# Side-chain replacements in a minibinder against PqqD

The target is bacterial coenzyme PQQ synthesis protein D (PqqD).

Target sequence: MRPKRNPEVVWRVEEGMRELVWDRARKGEEYEDLAVLTLMIQGAIHQLNLVGAEVWTRINGINTAEKIAREVAALFETDPEEMERDVAQFLRDLGEKGWVILGASDASQGARWTTS

Starting binder: MSKVEKIVELVEEELKEEEERGEFYYNPFLVELSSEIRKEIEKLGLSKEEVFEVFRKKRKLMREIAKRLEQ

Computed backbone of the complex, before any changes:
């Protein structure tokens, strides 16, 4: 599965917040409750923390869910198995909400790259 | 009762309802408040610092619920 962000979702990293929140994380301070990225879809506003922003920006139609989770777990030095479960659940929830397009199969990946 | 405490009480009610309906889901990536809570925040005029405290307290409550559900 190679999820892709729904192009109808408008999103942005809050100016300066990514750097500020990374600084808190490096100092061992609490950071999970700080909004780093804002999404807007269908007139509703939603916010992600630093870890969520790192996941979201990697949802590009190329990365598998496993690759996303492994990269983010390594970045935050967290349990990769727990991150894989959390990311998989997150992606399913986002797919149900229409924020992410989960796709039907990876089998067509070669066809996409050869049809240009 | 402070503005923050008033909002957190509403958050607790929402989380309790979600748990009772079997709809509770701990999402470690979202910093989210329902539209009803956001309206009340605007009505009471919470500062950015106060809103941050609401989010922090909500996450603590969600972690407590998640731990209870694992047992």
């Amino acid at each position: 599965m190679r999820p892709k962000r729904n192009p109808e979702v408008v999103w942005r990293v809050e100016e300066g917040m990514r750097e500020l929140v990374w600084d808190r994380a490096r100092k061992g301070e609490e950071y999970e409750d700080l909004a780093v990225l804002t999404l807007m879809i269908q007139g509703a506003i939603h916010q992600l923390n630093l870890v969520g922003a790192e996941v979201w920006t990697r949802i590009n139609g190329i990365n598998t869910a496993e690759k996303i989770a492994r990269e983010v777990a390594a970045l935050f030095e967290t349990d990769p198995e727990e991150m894989e479960r959390d990311v998989a659940q997150f992606l399913r929830d986002l797919g149900e909400k229409g924020w992410v397009i989960l796709g039907a199969s990876d089998a067509s990946q070669g066809a996409r790259w050869t049809t240009s | 009762m402070s503005k923050v405490e008033k909002i957190v009480e509403l958050v607790e009610e929402e989380l309790k309802e979600e748990e009772e309906r079997g709809e509770f889901y701990y999402n470690p990536f979202l910093v989210e408040l329902s539209s009803e809570i956001r309206k009340e925040i605007e009505k009471l005029g919470l500062s950015k610092e106060e809103v941050f405290e609401v989010f922090r307290k909500k996450r603590k409550l969600m972690r407590e619920i998640a731990k209870r559900l694992e047992q």

Every structure and outcome described here is computed, and none comes from a binding experiment.

1. The first design makes the replacement F29G. Binder Phe29 sits in a loop, where its backbone hydrogen-bonds to target Asn49 and it nestles against target Val51, Gly52, Val55, Met83, Asp86, Val87 and Phe90. The result is a large predicted loss against the starting binder. No reliable complex emerges for the variant, but glycine presumably leaves this mostly hydrophobic pocket empty and loosens the loop.

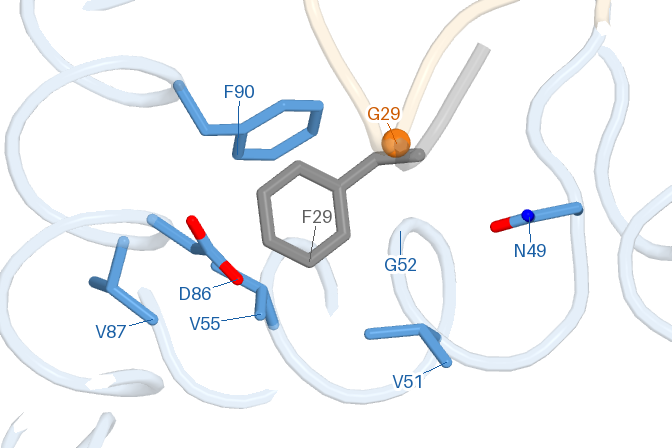
F29G, with the old side chain in gray, the new residue in orange and target Asn49, Val51, Gly52, Val55, Asp86, Val87 and Phe90 in blue. In every panel, a dashed line is a polar contact in that particular model; some don't hold up in repeat predictions, and the text doesn't count them.

2. Again from the starting binder, F29I puts a branched aliphatic side chain in place of the ring that touches target Val51, Val87 and Phe90. It is computed to be unfavorable. The binder's placement is uncertain here too, so the explanation is tentative: hydrophobicity alone may not be enough in a pocket suited to the reach and flat shape of phenylalanine.

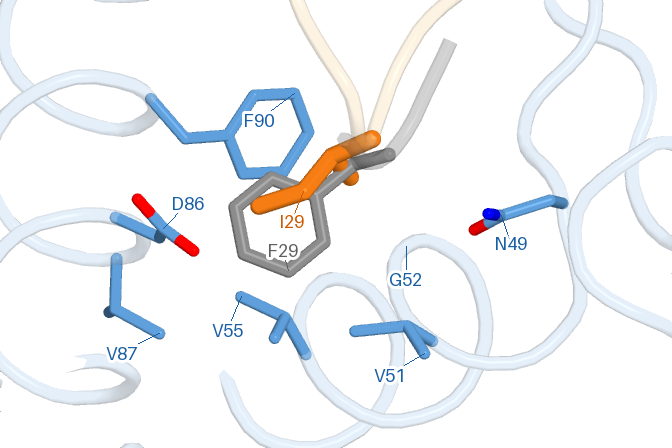
F29I beside target Asn49, Val51, Val55, Val87 and Phe90.

3. E32T changes the binder's strand, where Glu32 lies against target His46 and hydrogen-bonds to it. This gives a predicted gain and becomes the running best. Thr32 keeps both interactions while the binder shifts on the target. Binder Leu33 now pairs its backbone with target Ile45, binder Arg38 touches the same residue, and binder Lys48 forms a salt bridge with target Glu14. In exchange, binder Phe29 loses target Val55 and Met83, and binder Val31 loses target Asp33. Threonine is beta-branched and favors an extended backbone, which probably helps the strand pairing run further.

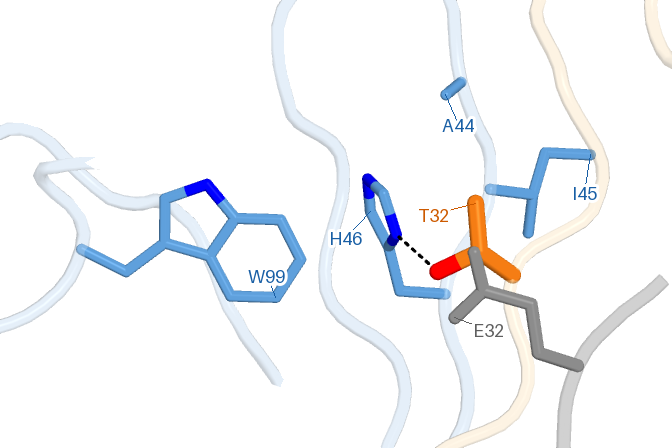
E32T with target Ala44, Ile45, His46 and Trp99.

4. With Thr32 carried forward, V31Y alters the neighboring strand residue, binder Val31, whose backbone hydrogen-bonds to that of target Gln47. The replacement is predicted to be very damaging. There is no dependable bound structure to inspect. Tyrosine could in principle make the same backbone bond, so the likelier problem is a ring too bulky for the space beside the paired strands.

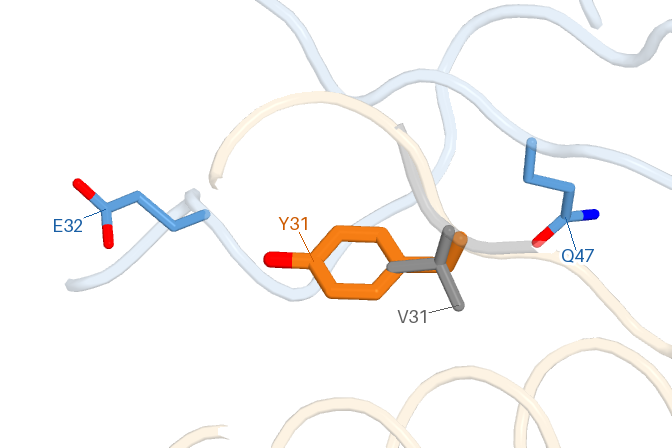
V31Y near target Glu32 and Gln47.

5. F55Y adds a hydroxyl to Phe55, in the binder's third helix, which in the running best rests on target Ile45, His46 and Gln47. A predicted loss follows. Tyr55 retains only the Gln47 contact, and target Ile45 loses both its backbone bond to binder Leu33 and its contact with binder Arg38. The hydroxyl may be hard to accommodate here, nudging the end of the binder's strand away from the target.

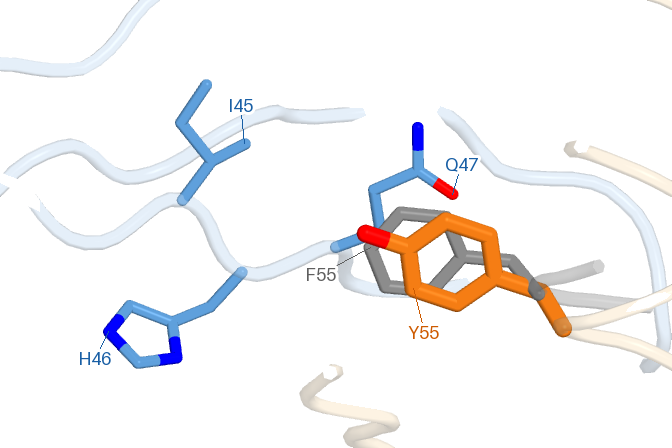
F55Y alongside target Ile45, His46 and Gln47.

6. V31H places a smaller, more polar ring than tyrosine's at binder Val31, the backbone partner of target Gln47. It is computed to be strongly unfavorable, and the binder cannot be placed with any certainty. Histidine and tyrosine both give up valine's compact, beta-branched shape, which suggests that this shape helps keep the strand in position for pairing.

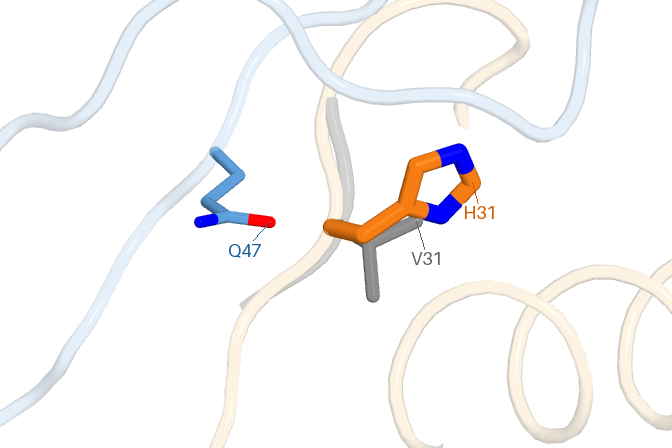
V31H next to target Gln47.

7. R59S shortens a side chain in the binder's third helix. Arg59 hydrogen-bonds to the backbone of target Glu32 and leans on target Asp33 and Asn49. The outcome is a large predicted gain, making E32T+R59S the running best. Ser59 touches target Asp33 and hydrogen-bonds to it. Elsewhere, binder Ser35 gains a backbone bond with target Gly43, binder Leu33 settles against target Ile45, and binder Phe52 reaches target Ala35. Although arginine looks like a natural match for an acidic loop, its bulk may hold the surfaces apart, whereas serine could allow a closer fit while still offering a polar partner.

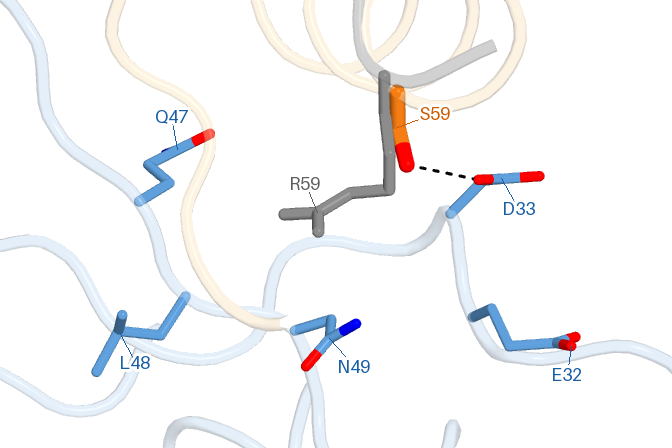
R59S among target Glu32, Asp33, Gln47, Leu48 and Asn49.

8. On this new background, F55L swaps the ring of binder Phe55, now in contact with target Gln47 alone, for an aliphatic group. The predicted loss is large. Leu55 still touches Gln47, but the backbone bond between binder Leu33 and target Ile45 disappears, as do the contacts of binder Pro28 with target Asp86 and binder Leu30 with target His46. Such scattered effects suggest that the ring supports the seating of the whole binder.

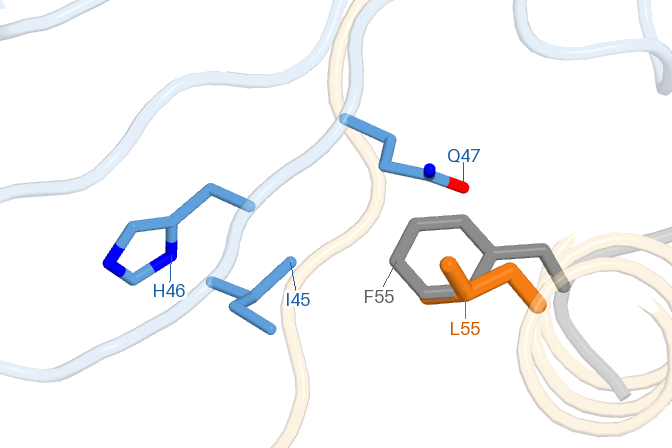
F55L with target Ile45, His46 and Gln47.

9. T32K introduces a long, positively charged side chain where binder Thr32 touches and hydrogen-bonds to target His46. This is predicted to be highly damaging, and no trustworthy arrangement of the complex results. Lysine lacks both the branching and the short-range hydroxyl of threonine, so it may be poorer at holding the strand extended and at engaging the histidine.

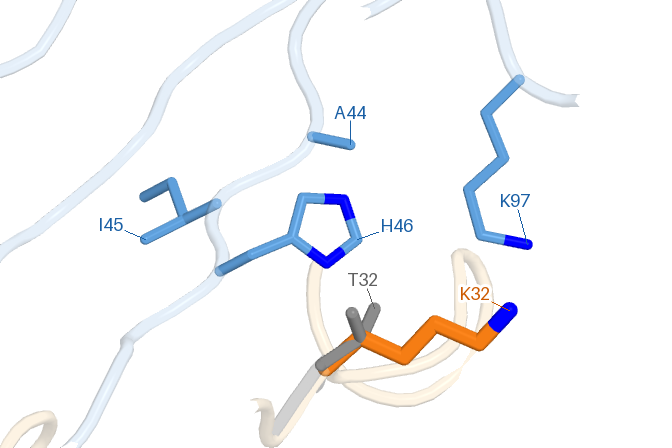
T32K near target Ala44, Ile45, His46 and Lys97.

10. F52E puts a carboxylate in the binder's third helix, where Phe52 contacts target Glu14, Ala35 and Gln47. The design is computed to be unfavorable. Glu52 forms a salt bridge with target Arg24 and touches target Leu34 as the binder moves. Binder Tyr25 trades target Gln89 for Lys97, and binder Val31 picks up target Asp33 and Ala35, while binder Pro28 and Leu30 lose target Asp86 and His46, respectively. The new charge pair apparently does not repay the loss of the ring's packing and the earlier alignment.

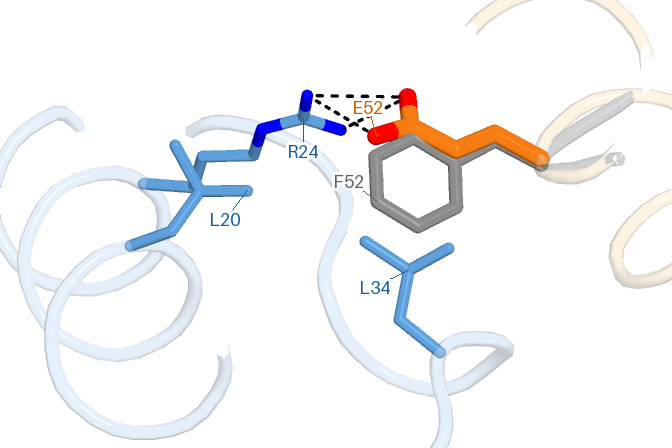
F52E, with the old binder superimposed on the new pose, beside target Leu20, Arg24 and Leu34.

11. F55N replaces binder Phe55, which lies against target Gln47, with a small polar amide. It brings a large predicted loss. The binder repositions, with Asn55 touching target Asp33 instead and binder Val31 meeting target Asp33, Ala35 and Gln47. Binder Tyr25, Pro28 and Leu30 come away from target Gln89, Asp86 and His46, respectively. Taken with tyrosine and leucine, this points to a need for both the size and the nonpolar character of phenylalanine.

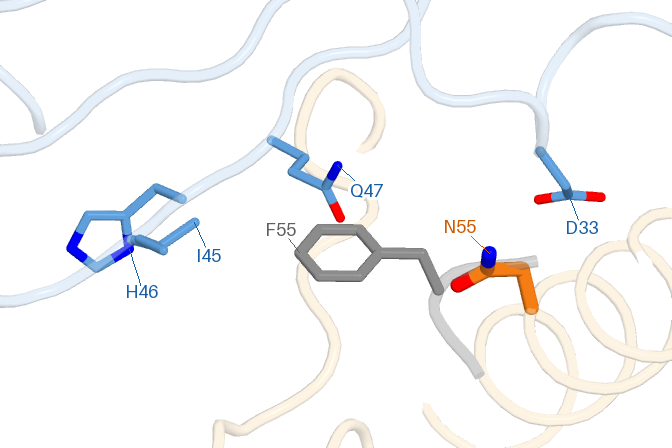
F55N with target Asp33, Ile45, His46 and Gln47.

12. L33F enlarges Leu33 at the end of the binder's strand, a residue that both rests on target Ile45 and pairs with its backbone. The replacement is computed to be very unfavorable. Phe33 keeps the backbone bond but not the packing. Binder Ser35 loses its bond and contact with target Gly43, whose backbone bonds to binder Arg38 instead, and binder Phe52 leaves target Gln47. The rigid ring probably fits poorly where leucine lies snugly.

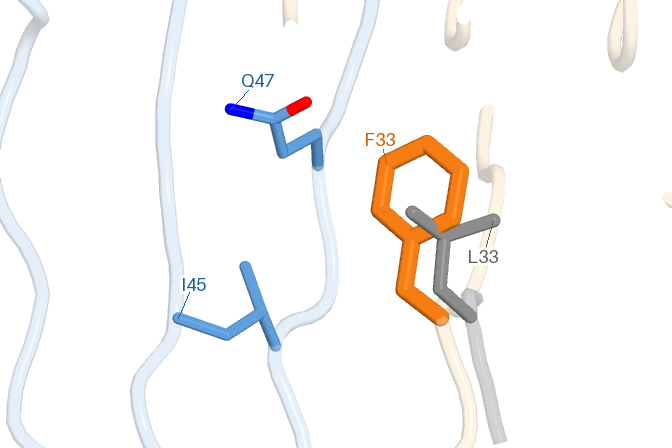
L33F beside target Ile45 and Gln47.

13. T32I keeps the beta branch of binder Thr32, the hydrogen-bonding partner of target His46, but makes the side chain entirely nonpolar. A large loss is predicted, and the binding mode is left unresolved. Since isoleucine is also a good strand former, strand preference alone seems insufficient. The missing hydroxyl, the added bulk or both could be responsible.

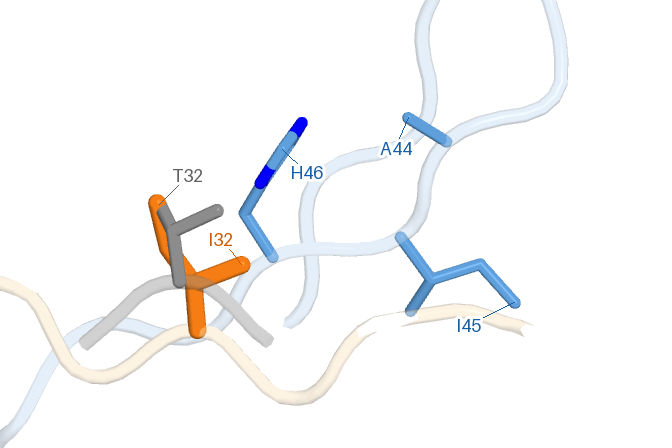
T32I alongside target Ala44, Ile45 and His46.

14. T32E restores the starting glutamate where binder Thr32 meets target His46, this time with Ser59 present. It is predicted to be severely damaging. Glu32 keeps the hydrogen bond and contact with His46 and even adds a salt bridge to target Lys97. However, binder Leu33 no longer pairs with target Ile45, and binder Pro28 and Leu30 lose target Asp86 and His46, respectively. As in design 3, longer strand pairing goes with threonine, and it appears to be worth more than the extra charge pair.

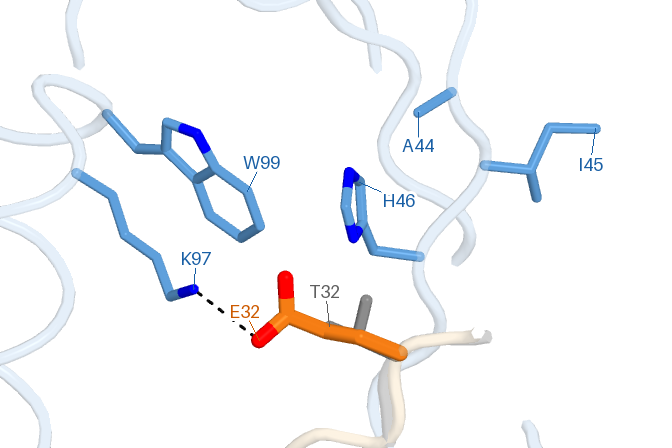
T32E among target Ala44, Ile45, His46, Lys97 and Trp99.

15. T32G removes the side chain with which binder Thr32 engages target His46. The computed effect is strongly unfavorable, with no well-defined placement of the binder. Glycine offers the histidine no side-chain partner, and its flexibility probably raises the cost of ordering the strand against the target.

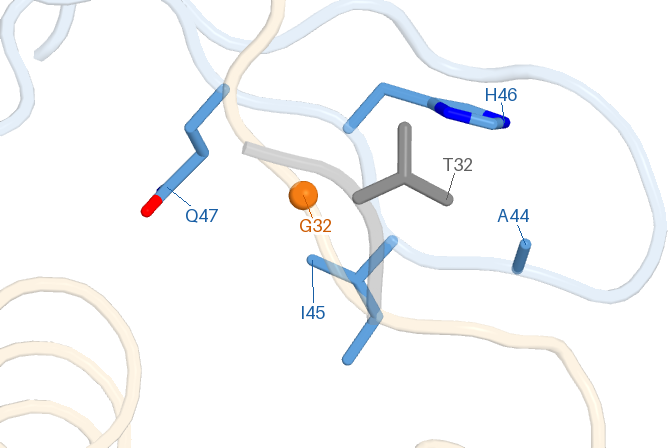
T32G, with the variant superimposed on the earlier design's pose, near target Ala44, Ile45, His46 and Gln47.

16. F29T puts a small polar residue in the binder's loop, where Phe29 now touches target Val51, Gly52, Asp86, Val87 and Phe90 and bonds to the backbone of target Asn49. The result is a predicted loss. Thr29 preserves the backbone bond but none of the pocket contacts, and binder Tyr25, Pro28 and Leu30 lose target Gln89, Asp86 and His46, respectively. New interactions of binder Arg38 with target Gly43 and binder Arg56 with target Leu34 do not appear to compensate for the unfilled pocket.

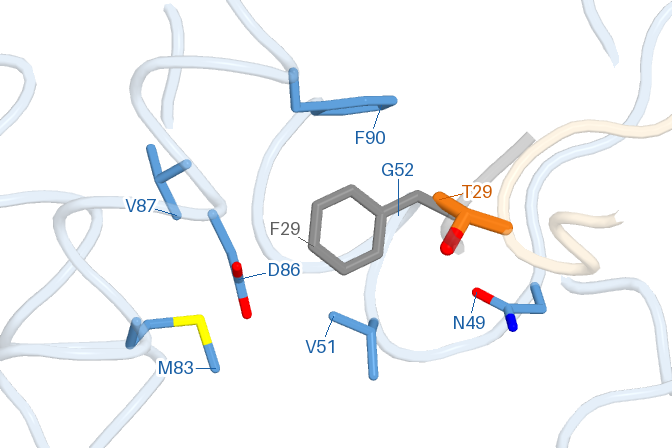
F29T with target Asn49, Val51, Gly52, Met83, Asp86, Val87 and Phe90.

17. T32S takes only the methyl group from binder Thr32, leaving a hydroxyl at the position that bonds to target His46. This is predicted to be very damaging. Ser32 still touches and hydrogen-bonds to His46, yet binder Leu30 loses that histidine, and binder Leu33 loses both its backbone bond and its packing with target Ile45. Read with the other replacements here, this suggests that the position needs the hydroxyl and the beta branch together.

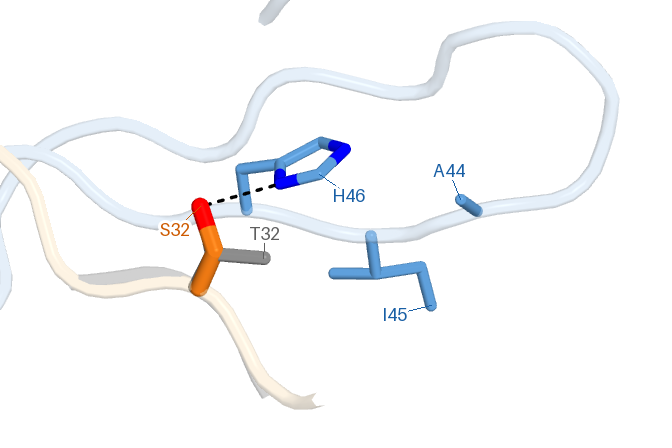
T32S beside target Ala44, Ile45 and His46.

The best design overall is design 7, E32T+R59S, a large predicted gain over the starting binder, with a confidently modelled interface.

Final sequence: MSKVEKIVELVEEELKEEEERGEFYYNPFLVTLSSEIRKEIEKLGLSKEEVFEVFRKKSKLMREIAKRLEQ

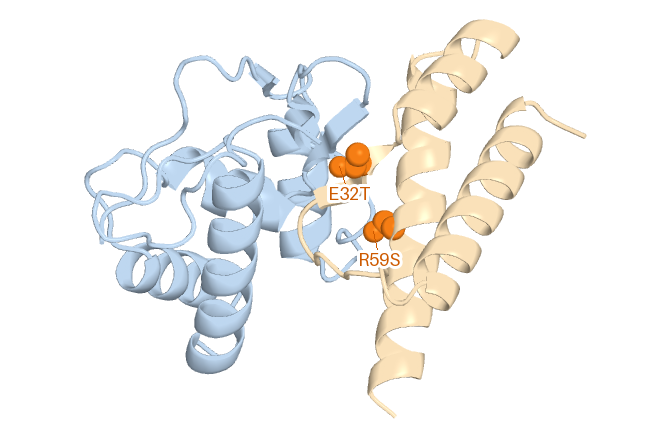
The whole final complex, with the target in pale blue, the binder in pale orange and the side chains changed by E32T+R59S as orange spheres.

Against this target, the predictions favor a binder that lays a strand along the target's own and extends the backbone bonding at both ends. Binder Phe29, Val31, Leu33 and Ser35 pair with target Asn49, Gln47, Ile45 and Gly43, respectively. Among the residues tried, the strand does best with compact valine at 31, threonine at 32 facing target His46, and leucine at 33 against target Ile45.

Around that strand, the predictions favor phenylalanine at binder position 29, in the pocket lined by target Val51, Val87 and Phe90, and at positions 52 and 55, near target Gln47. At binder position 59 they prefer a small serine bonded to target Asp33 over a long arginine. Binder Lys48 and Arg63 add modelled salt bridges to target Glu14 and Asp33, though no replacement tests their worth.

The changes to avoid, by these predictions, are rings at binder positions 31 and 33, smaller or more polar substitutes for the interface phenylalanines, and side chains at 32 that give up either the hydroxyl or the branch. A new salt bridge is not expected to improve binding when it comes at the expense of aromatic packing or strand pairing.